# Editing a minibinder against a Planctomycetaceae protein

The target was a carboxypeptidase regulatory-like domain-containing protein from Planctomycetaceae.

Target sequence: MKKITGFLLLISVYALVGCSGSDGPQVAAVEGTVTWQGKPLADAGVAFTPEKGPVAIGRTDESGQFSLSTQGRDGAVVGPHRVTIEAFQPPLPGKEAVSAEGEVLNAPVSRIPSKYGILTKSGLEARVTANDSENSFEFELK

Starting binder sequence: DDDYDYLIEYMREHHPGHMEYFAMLYAESSKGLKSKREKRRLLRRLLRSYFRYYRKWRRENYAQ

Here is the predicted structure of the unmutated complex.
């Protein structure tokens, strides 16, 4: 299968989120902010993992603000969620990415305690309601 | 090829931070490569290596 690698990367970003049906679980709009030690946490990945249904994901902007999407739909499924946050330093410029043996040399370094990115250890929670205006969450990481 | 697709799909859905990091690592490592063949070879090598790294990371962090 020729040109699959590049083509699938581009298509899978946009094409695979499309569903043929519209009968998925109810989602509601979700926004929020993340701070680390009192300062906005930019460029962090945020995931809301529900008890039932697909994960909602987003990324924080320069002000630490995020909104969520679930399989291309704005928001997260209604119900309780466990929340994880991942924030890495950019890869070091000019550093070799992998060794000849295949070991990652330019590995991710977390800007926050790694526990926040581990579902069973983060301790962060949110309850999403059907009322969009109630779904604004503030995560103050310490 | 199928391992590449699975890893990207899984990371996009569950670990947006790792997905973003991988994208930046590929962008940094592919600077100066001119041919699509060279870029494709790099992408495949990085996917294999990063997937092994990620599986090890999961074992070390979720085993507790």
């Amino acid at each position: 299968m020729k040109k699959i690698t590049g083509f699938l990367l581009l298509i899978s970003v946009y094409a695979l989120v499309g569903c043929s049906g519209s009968d998925g679980p109810q989602v509601a709009a979700v926004e929020g902010t993340v701070t680390w030690q009192g300062k906005p946490l930019a460029d962090a990945g945020v995931a809301f993992t529900p008890e039932k249904g697909p994960v909602a994901i987003g990324r924080t902007d320069e002000s630490g603000q995020f909104s969520l999407s679930t399989q291309g739909r704005d928001g997260a499924v209604v119900g309780p969620h466990r929340v994880t946050i991942e924030a890495f330093q950019p890869p070091l410029p000019g550093k070799e990415a992998v060794s000849a043996e295949g070991e990652v040399l330019n590995a991710p370094v977390s800007r926050i305690p790694s526990k926040y990115g581990i579902l069973t250890k983060s301790g962060l929670e949110a309850r999403v309601t059907a009322n969009d205006s109630e779904n604004s969450f503030e995560f103050e990481l310490k | 090829d199928d391992d590449y697709d699975y890893l990207i799909e899984y990371m996009r859905e569950h670990h947006p931070g790792h997905m973003e990091y991988f994208a930046m690592l590929y962008a940094e490592s592919s600077k100066g490569l001119k041919s699509k063949r060279e870029k494709r070879r790099l992408l495949r090598r990085l996917l294999r290596s990063y997937f092994r790294y990620y599986r090890k990371w999961r074992r070390e962090n979720y085993a507790q």

All structures and binding outcomes described here were computed, not measured.

## 1. S49A

Binder S49, in helix 3, lay against target V98 and hydrogen-bonded to the backbone of target G102. With alanine there, predicted affinity rose, and the mutant became the incumbent.

A49 kept the V98 contact without the hydrogen bond, and binder Y62 gained contact with target L119. A small nonpolar side chain probably suited the neighboring valine better than a hydroxyl, which is costly to remove from water.

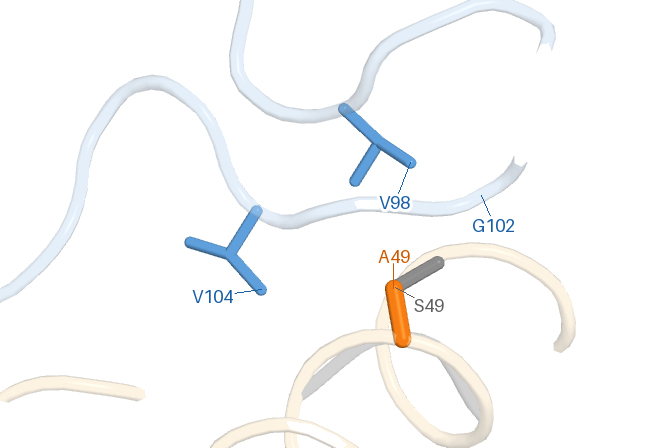
S49A near target V98, G102 and V104, with the old side chain gray, the new one orange and target residues blue. In every panel, a dashed line is a polar contact in that particular model; some don't hold up in repeat predictions, and the text doesn't count them.

## 2. E20N, N61Q and Y62E

Binder E20, in helix 2, formed a salt bridge with target R59. In helix 3, N61 and Y62 touched target I118 and hydrogen-bonded to target K121 and L119, respectively. Predicted binding was essentially unchanged, so the incumbent stayed.

N20 hydrogen-bonded to R59, Q61 retained only I118, and E62 made no lasting contact. The lost interactions may have been worth little, or the edits may have offset one another.

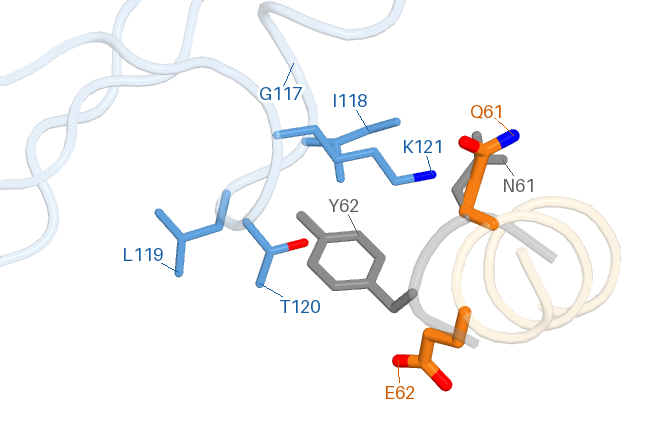
N61Q and Y62E beside target residues G117 to K121.

## 3. Y21F, Y26I and E28D

In binder helix 2, Y21 nestled among target F88, P91, A107 and P108, hydrogen-bonding to the backbone of N106 and A107. Y26 had no stable partner, while E28 met target P93 and G94. The mutant underperformed in silico and was dropped.

F21 kept the packing but lost the hydrogen bonds, D28 preserved its predecessor's contacts, and I26 reached target F7. The decline could not be assigned to any one edit.

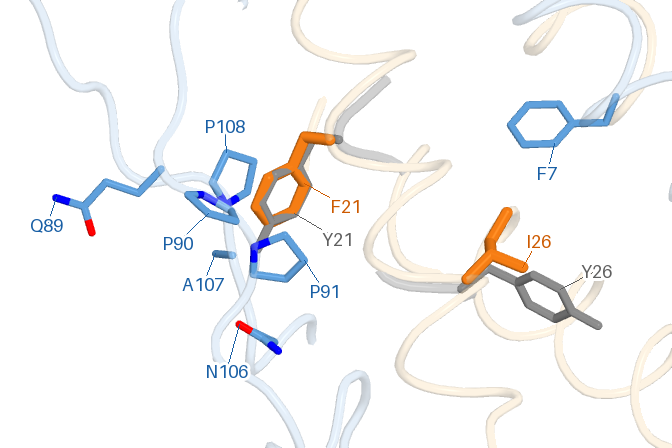
Y21F and Y26I with target F7, P91, N106, A107 and P108.

## 4. L25A

Binder L25, in helix 2, rested against target P91, A97 and N106. Shortening it was predicted to weaken binding sharply, and leucine was retained.

A25 reached only P91. Leucine's bulk probably filled the space between these loop residues, which a methyl group could not span.

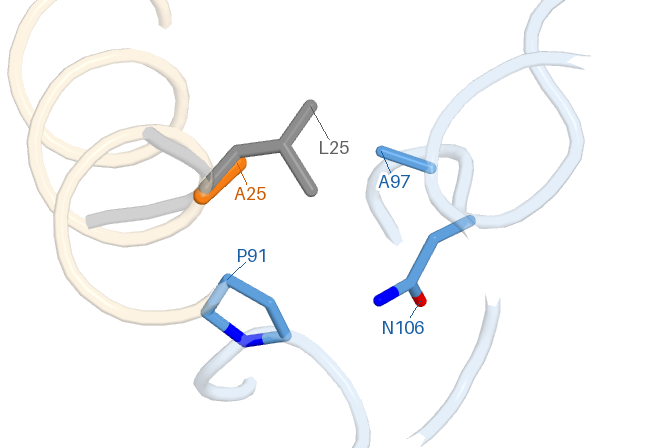
L25A among target P91, A97 and N106.

## 5. Y62E

Binder Y62, at the end of helix 3, touched target I118 and L119 and hydrogen-bonded to the latter's backbone. This edit alone left predicted affinity about level and was not kept.

E62 contacted only I118, suggesting that the ring and its hydrogen bond contributed little.

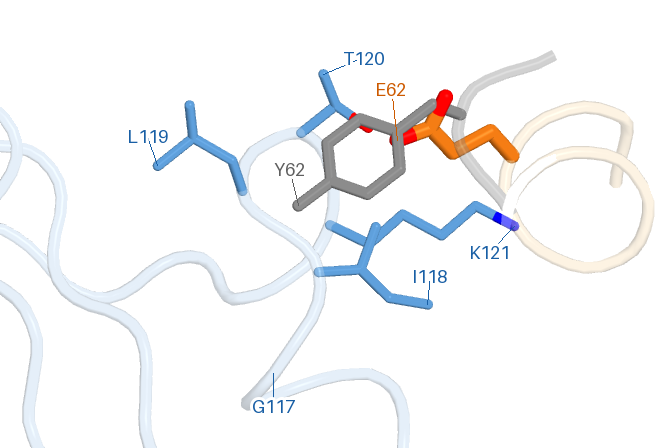
Y62E near target I118, L119 and T120.

## 6. Y26W

Binder Y26, in helix 2, had no persistent contact with the target. The tryptophan mutant roughly matched the incumbent in silico and was set aside.

W26 found no partner either, so the larger ring apparently added no useful interface.

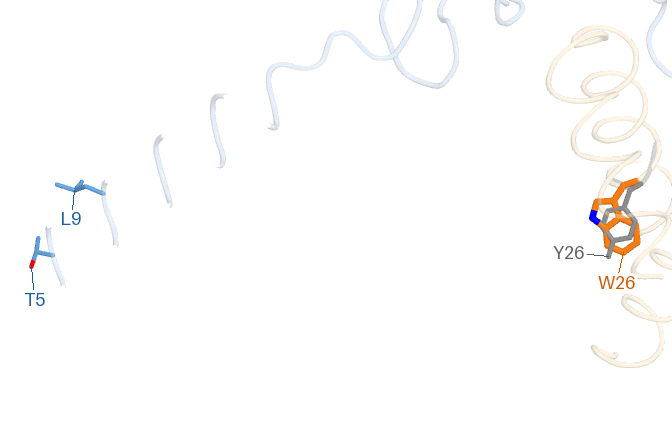
Y26W with target T5 and L9.

## 7. K36L

Binder K36, in helix 3, did not steadily engage the target. Predicted binding hardly moved with leucine, and the incumbent stood.

L36 was equally disengaged, which likely explained why removing the charge mattered so little.

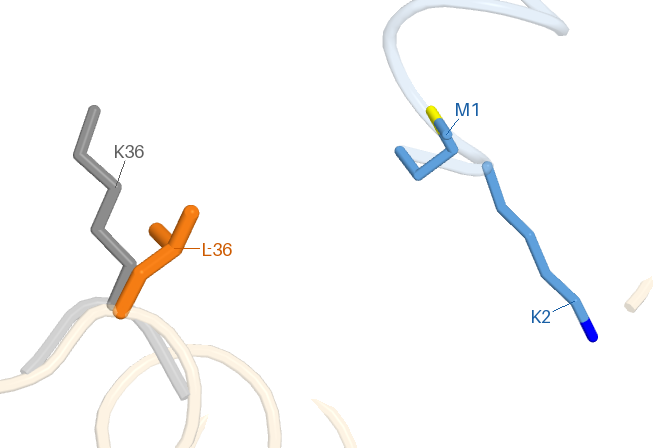
K36L with target M1 and K2.

## 8. E13D, H18I and S29N

Binder E13, in helix 1, grazed target V55 and I57. In helix 2, H18 touched target F88 and hydrogen-bonded through its backbone to target E86, while S29 brushed target A97. Predicted affinity fell, and the edits were discarded.

I18 added contact with target P108, while D13 and N29 stayed peripheral. The binder shifted, gaining some contacts but separating its E28 from target P93 and G94. A beta-branched isoleucine may have fitted this helix poorly, though its effect was not isolated.

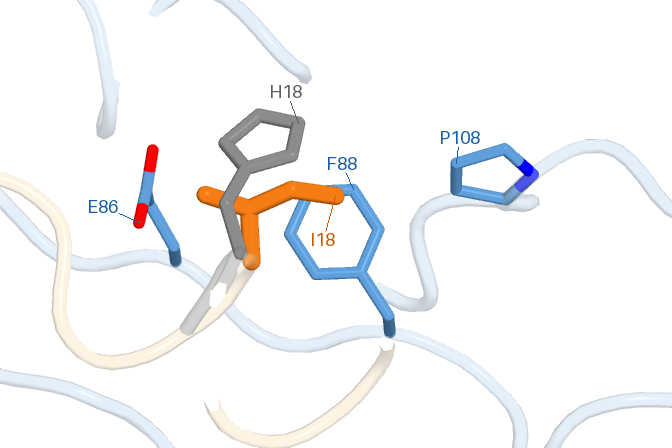
H18I beside target E86, F88 and P108.

## 9. H18F, E20N and N61Q

Binder H18 contacted target E86 and F88, E20 paired with target R59, and N61 met target I118 and K121. This mutant outperformed the incumbent in silico and replaced it, carrying all three edits forward with S49A.

F18 kept the backbone bond to E86 but left F88, N20 lay against R59 and hydrogen-bonded to it, and Q61 held the same partners as N61. The binder resettled, bringing its Y21 against target P90 and its Y50 against target A97, while its H14 and H15 lost their contacts.

The new seating may have fitted the target's loops better. E20N and N61Q had brought no gain alongside Y62E, which hinted at a role for H18F without establishing one.

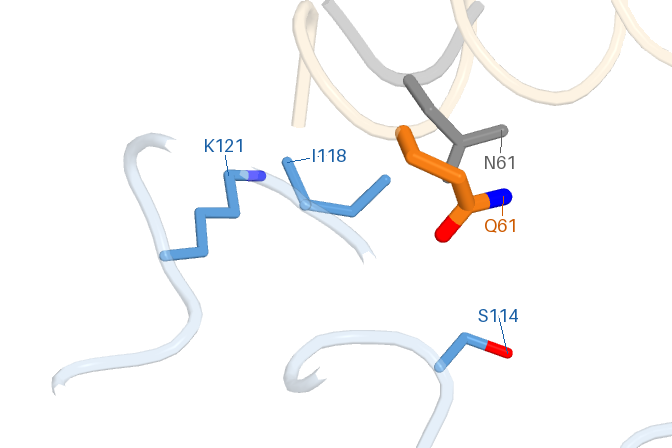
N61Q near target S114, I118 and K121.

## 10. S29N

Binder S29, in helix 2, only skimmed target A97. The mutant was predicted to bind about as well as the new incumbent and was not adopted.

N29 remained marginal. Binder Q61 gained a hydrogen bond to target S114 while E28 lost its bond to target G94, possibly an even trade.

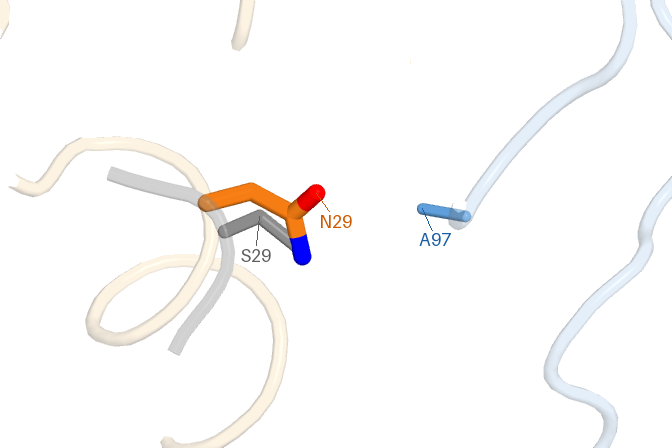
S29N next to target A97.

## 11. M24K

Binder M24, in helix 2, leaned on target P90 and P91. Lysine made little difference to predicted affinity, so methionine stayed.

K24 kept P91 and formed a salt bridge with target D43. The charge pair may only have repaid the lost nonpolar contact.

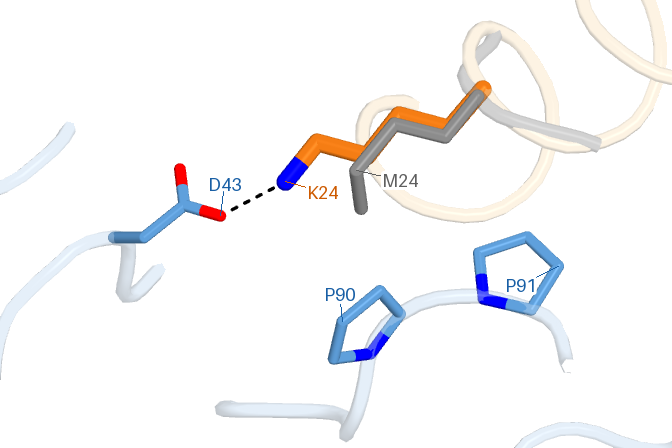
M24K with target D43, P90 and P91.

## 12. Y21W, R45K and R58L

Binder Y21 lay between target segments F88–P91 and N106–P108. In helix 3, R45 hydrogen-bonded to the backbone of target S99, and R58 engaged target E86 and G117. The computed result was a near tie, leaving the incumbent in place.

W21 stayed between the segments and hydrogen-bonded to the backbone of target Q89. K45 touched target V98, and L58 gave up the salt bridge to E86. The site seemed to accommodate a larger ring, although gains and losses could have cancelled.

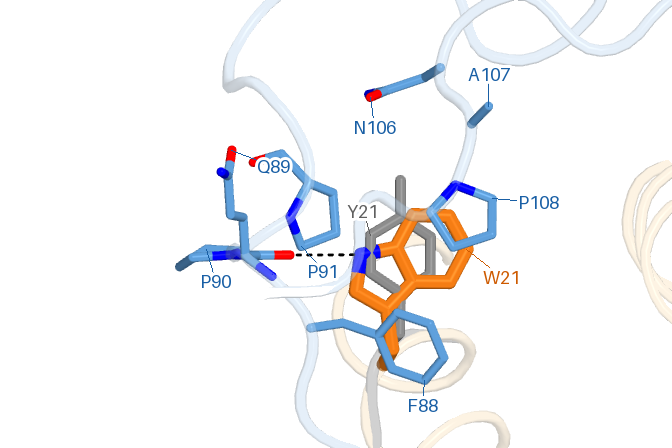
Y21W between target F88–P91 and N106–P108.

## 13. R12V, Y21T and R58K

Binder R12, in helix 1, scarcely reached target I57. Y21 bridged the target's proline-rich segments, and R58 bonded to target E86 and G117. The mutant was predicted to bind worse and was rejected.

V12 remained peripheral and K58 preserved arginine's bonds, but T21 touched only target F88 and P91. Loss of the ring was the likeliest cause, though the accompanying edits could not be excluded.

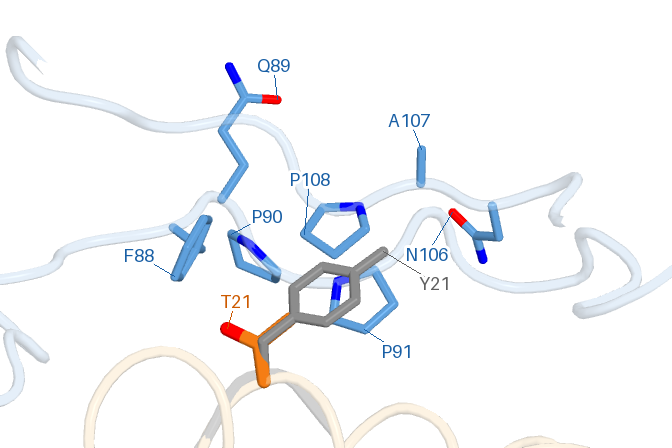
Y21T with target F88–P91 and N106–P108.

## 14. E13D

Binder E13, in helix 1, made only glancing contact with target V55 and I57. Predicted affinity held steady, and the edit was not retained.

D13 was similarly placed. It kept the charge at the interface's edge, where length probably mattered little.

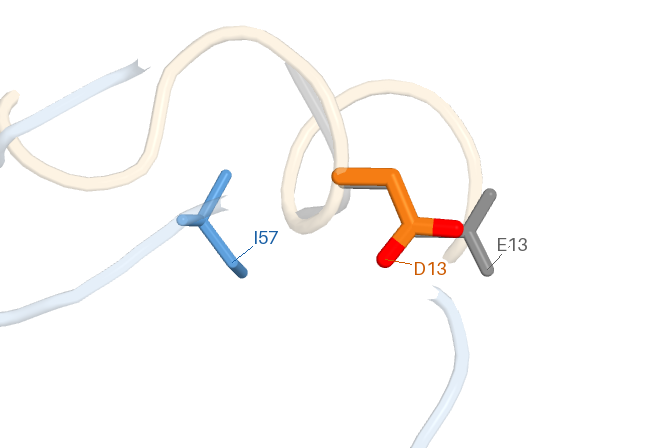
E13D near target I57.

## 15. Y21F

Binder Y21 combined ring packing with hydrogen bonds to the backbone of target N106 and A107. Removing its hydroxyl had no clear effect on predicted binding, and the incumbent remained.

F21 lost those bonds but contacted target F88, P90, P91, A107 and P108. The ring therefore seemed to matter more than the hydroxyl. This cast suspicion on the other edits in mutant 3, although that mutant had a different parent.

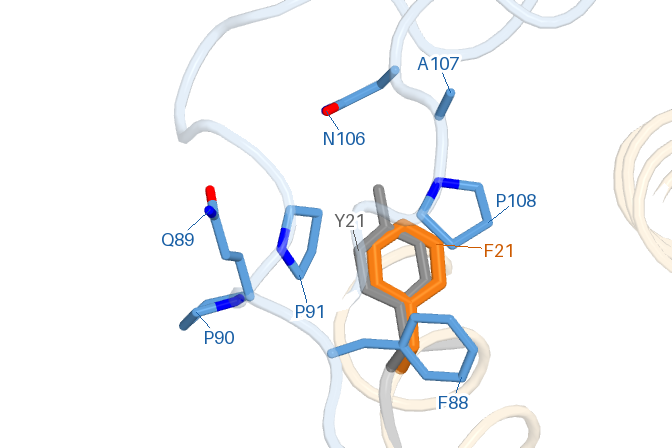
Y21F amid target F88, P90, P91, A107 and P108.

## 16. R45K

Binder R45, in helix 3, donated a hydrogen bond to the backbone of target S99. Lysine performed comparably in silico and was not carried forward.

K45 settled against target V98 instead, suggesting that the bond was replaceable.

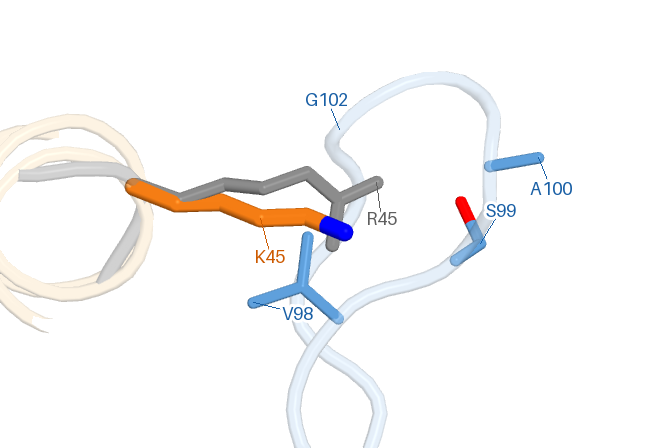
R45K beside target V98 and S99.

## 17. E13D, Y21F and R45A

Binder E13 bordered target V55 and I57, Y21 sat among the target's prolines, and R45 reached target S99. Together the edits left predicted affinity much the same, and the incumbent was kept.

D13 stayed marginal, F21 packed without hydrogen bonds, and A45 had no regular partner. Binder A49 also lost contact with target V98. A long, charged side chain at position 45 appeared unnecessary.

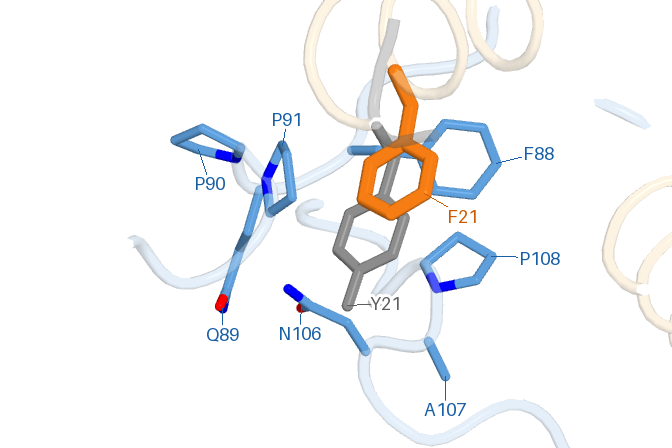
Y21F against target F88–P91 and N106–P108.

## What this target wants from a binder

The best design carried H18F, E20N, S49A and N61Q. It was predicted to bind far better than the start, with a confidently modelled interface.

Final binder sequence: DDDYDYLIEYMREHHPGFMNYFAMLYAESSKGLKSKREKRRLLRRLLRAYFRYYRKWRREQYAQ

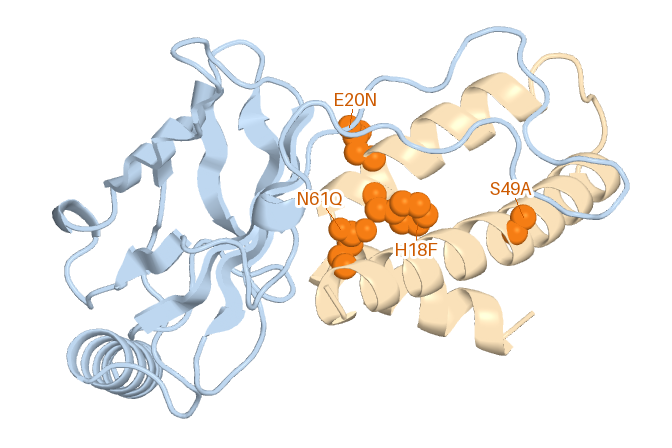
The final complex, with the target pale blue, the binder pale orange and side chains that differ from the start as orange spheres.

The predictions favored nonpolar packing against the target's loop residues from F88 to P108. The clearest evidence was for leucine at binder position 25 and alanine over serine at 49. Position 21 appeared to need an aromatic ring, with tyrosine, phenylalanine and tryptophan all tolerated in the later designs. Binder Y50 and Y53 also lined this surface, but were never edited.

Binder F18, N20 and Q61 were favored as a set, facing target E86, R59 and I118, respectively. Single edits at binder positions 13, 24, 26, 29, 36, 45 and 62 offered no predicted gain, even when they added a salt bridge.

Above all, the predictions argued against trimming L25 to alanine. More tentatively, they disfavored threonine at 21 and isoleucine at 18, each seen only alongside other edits.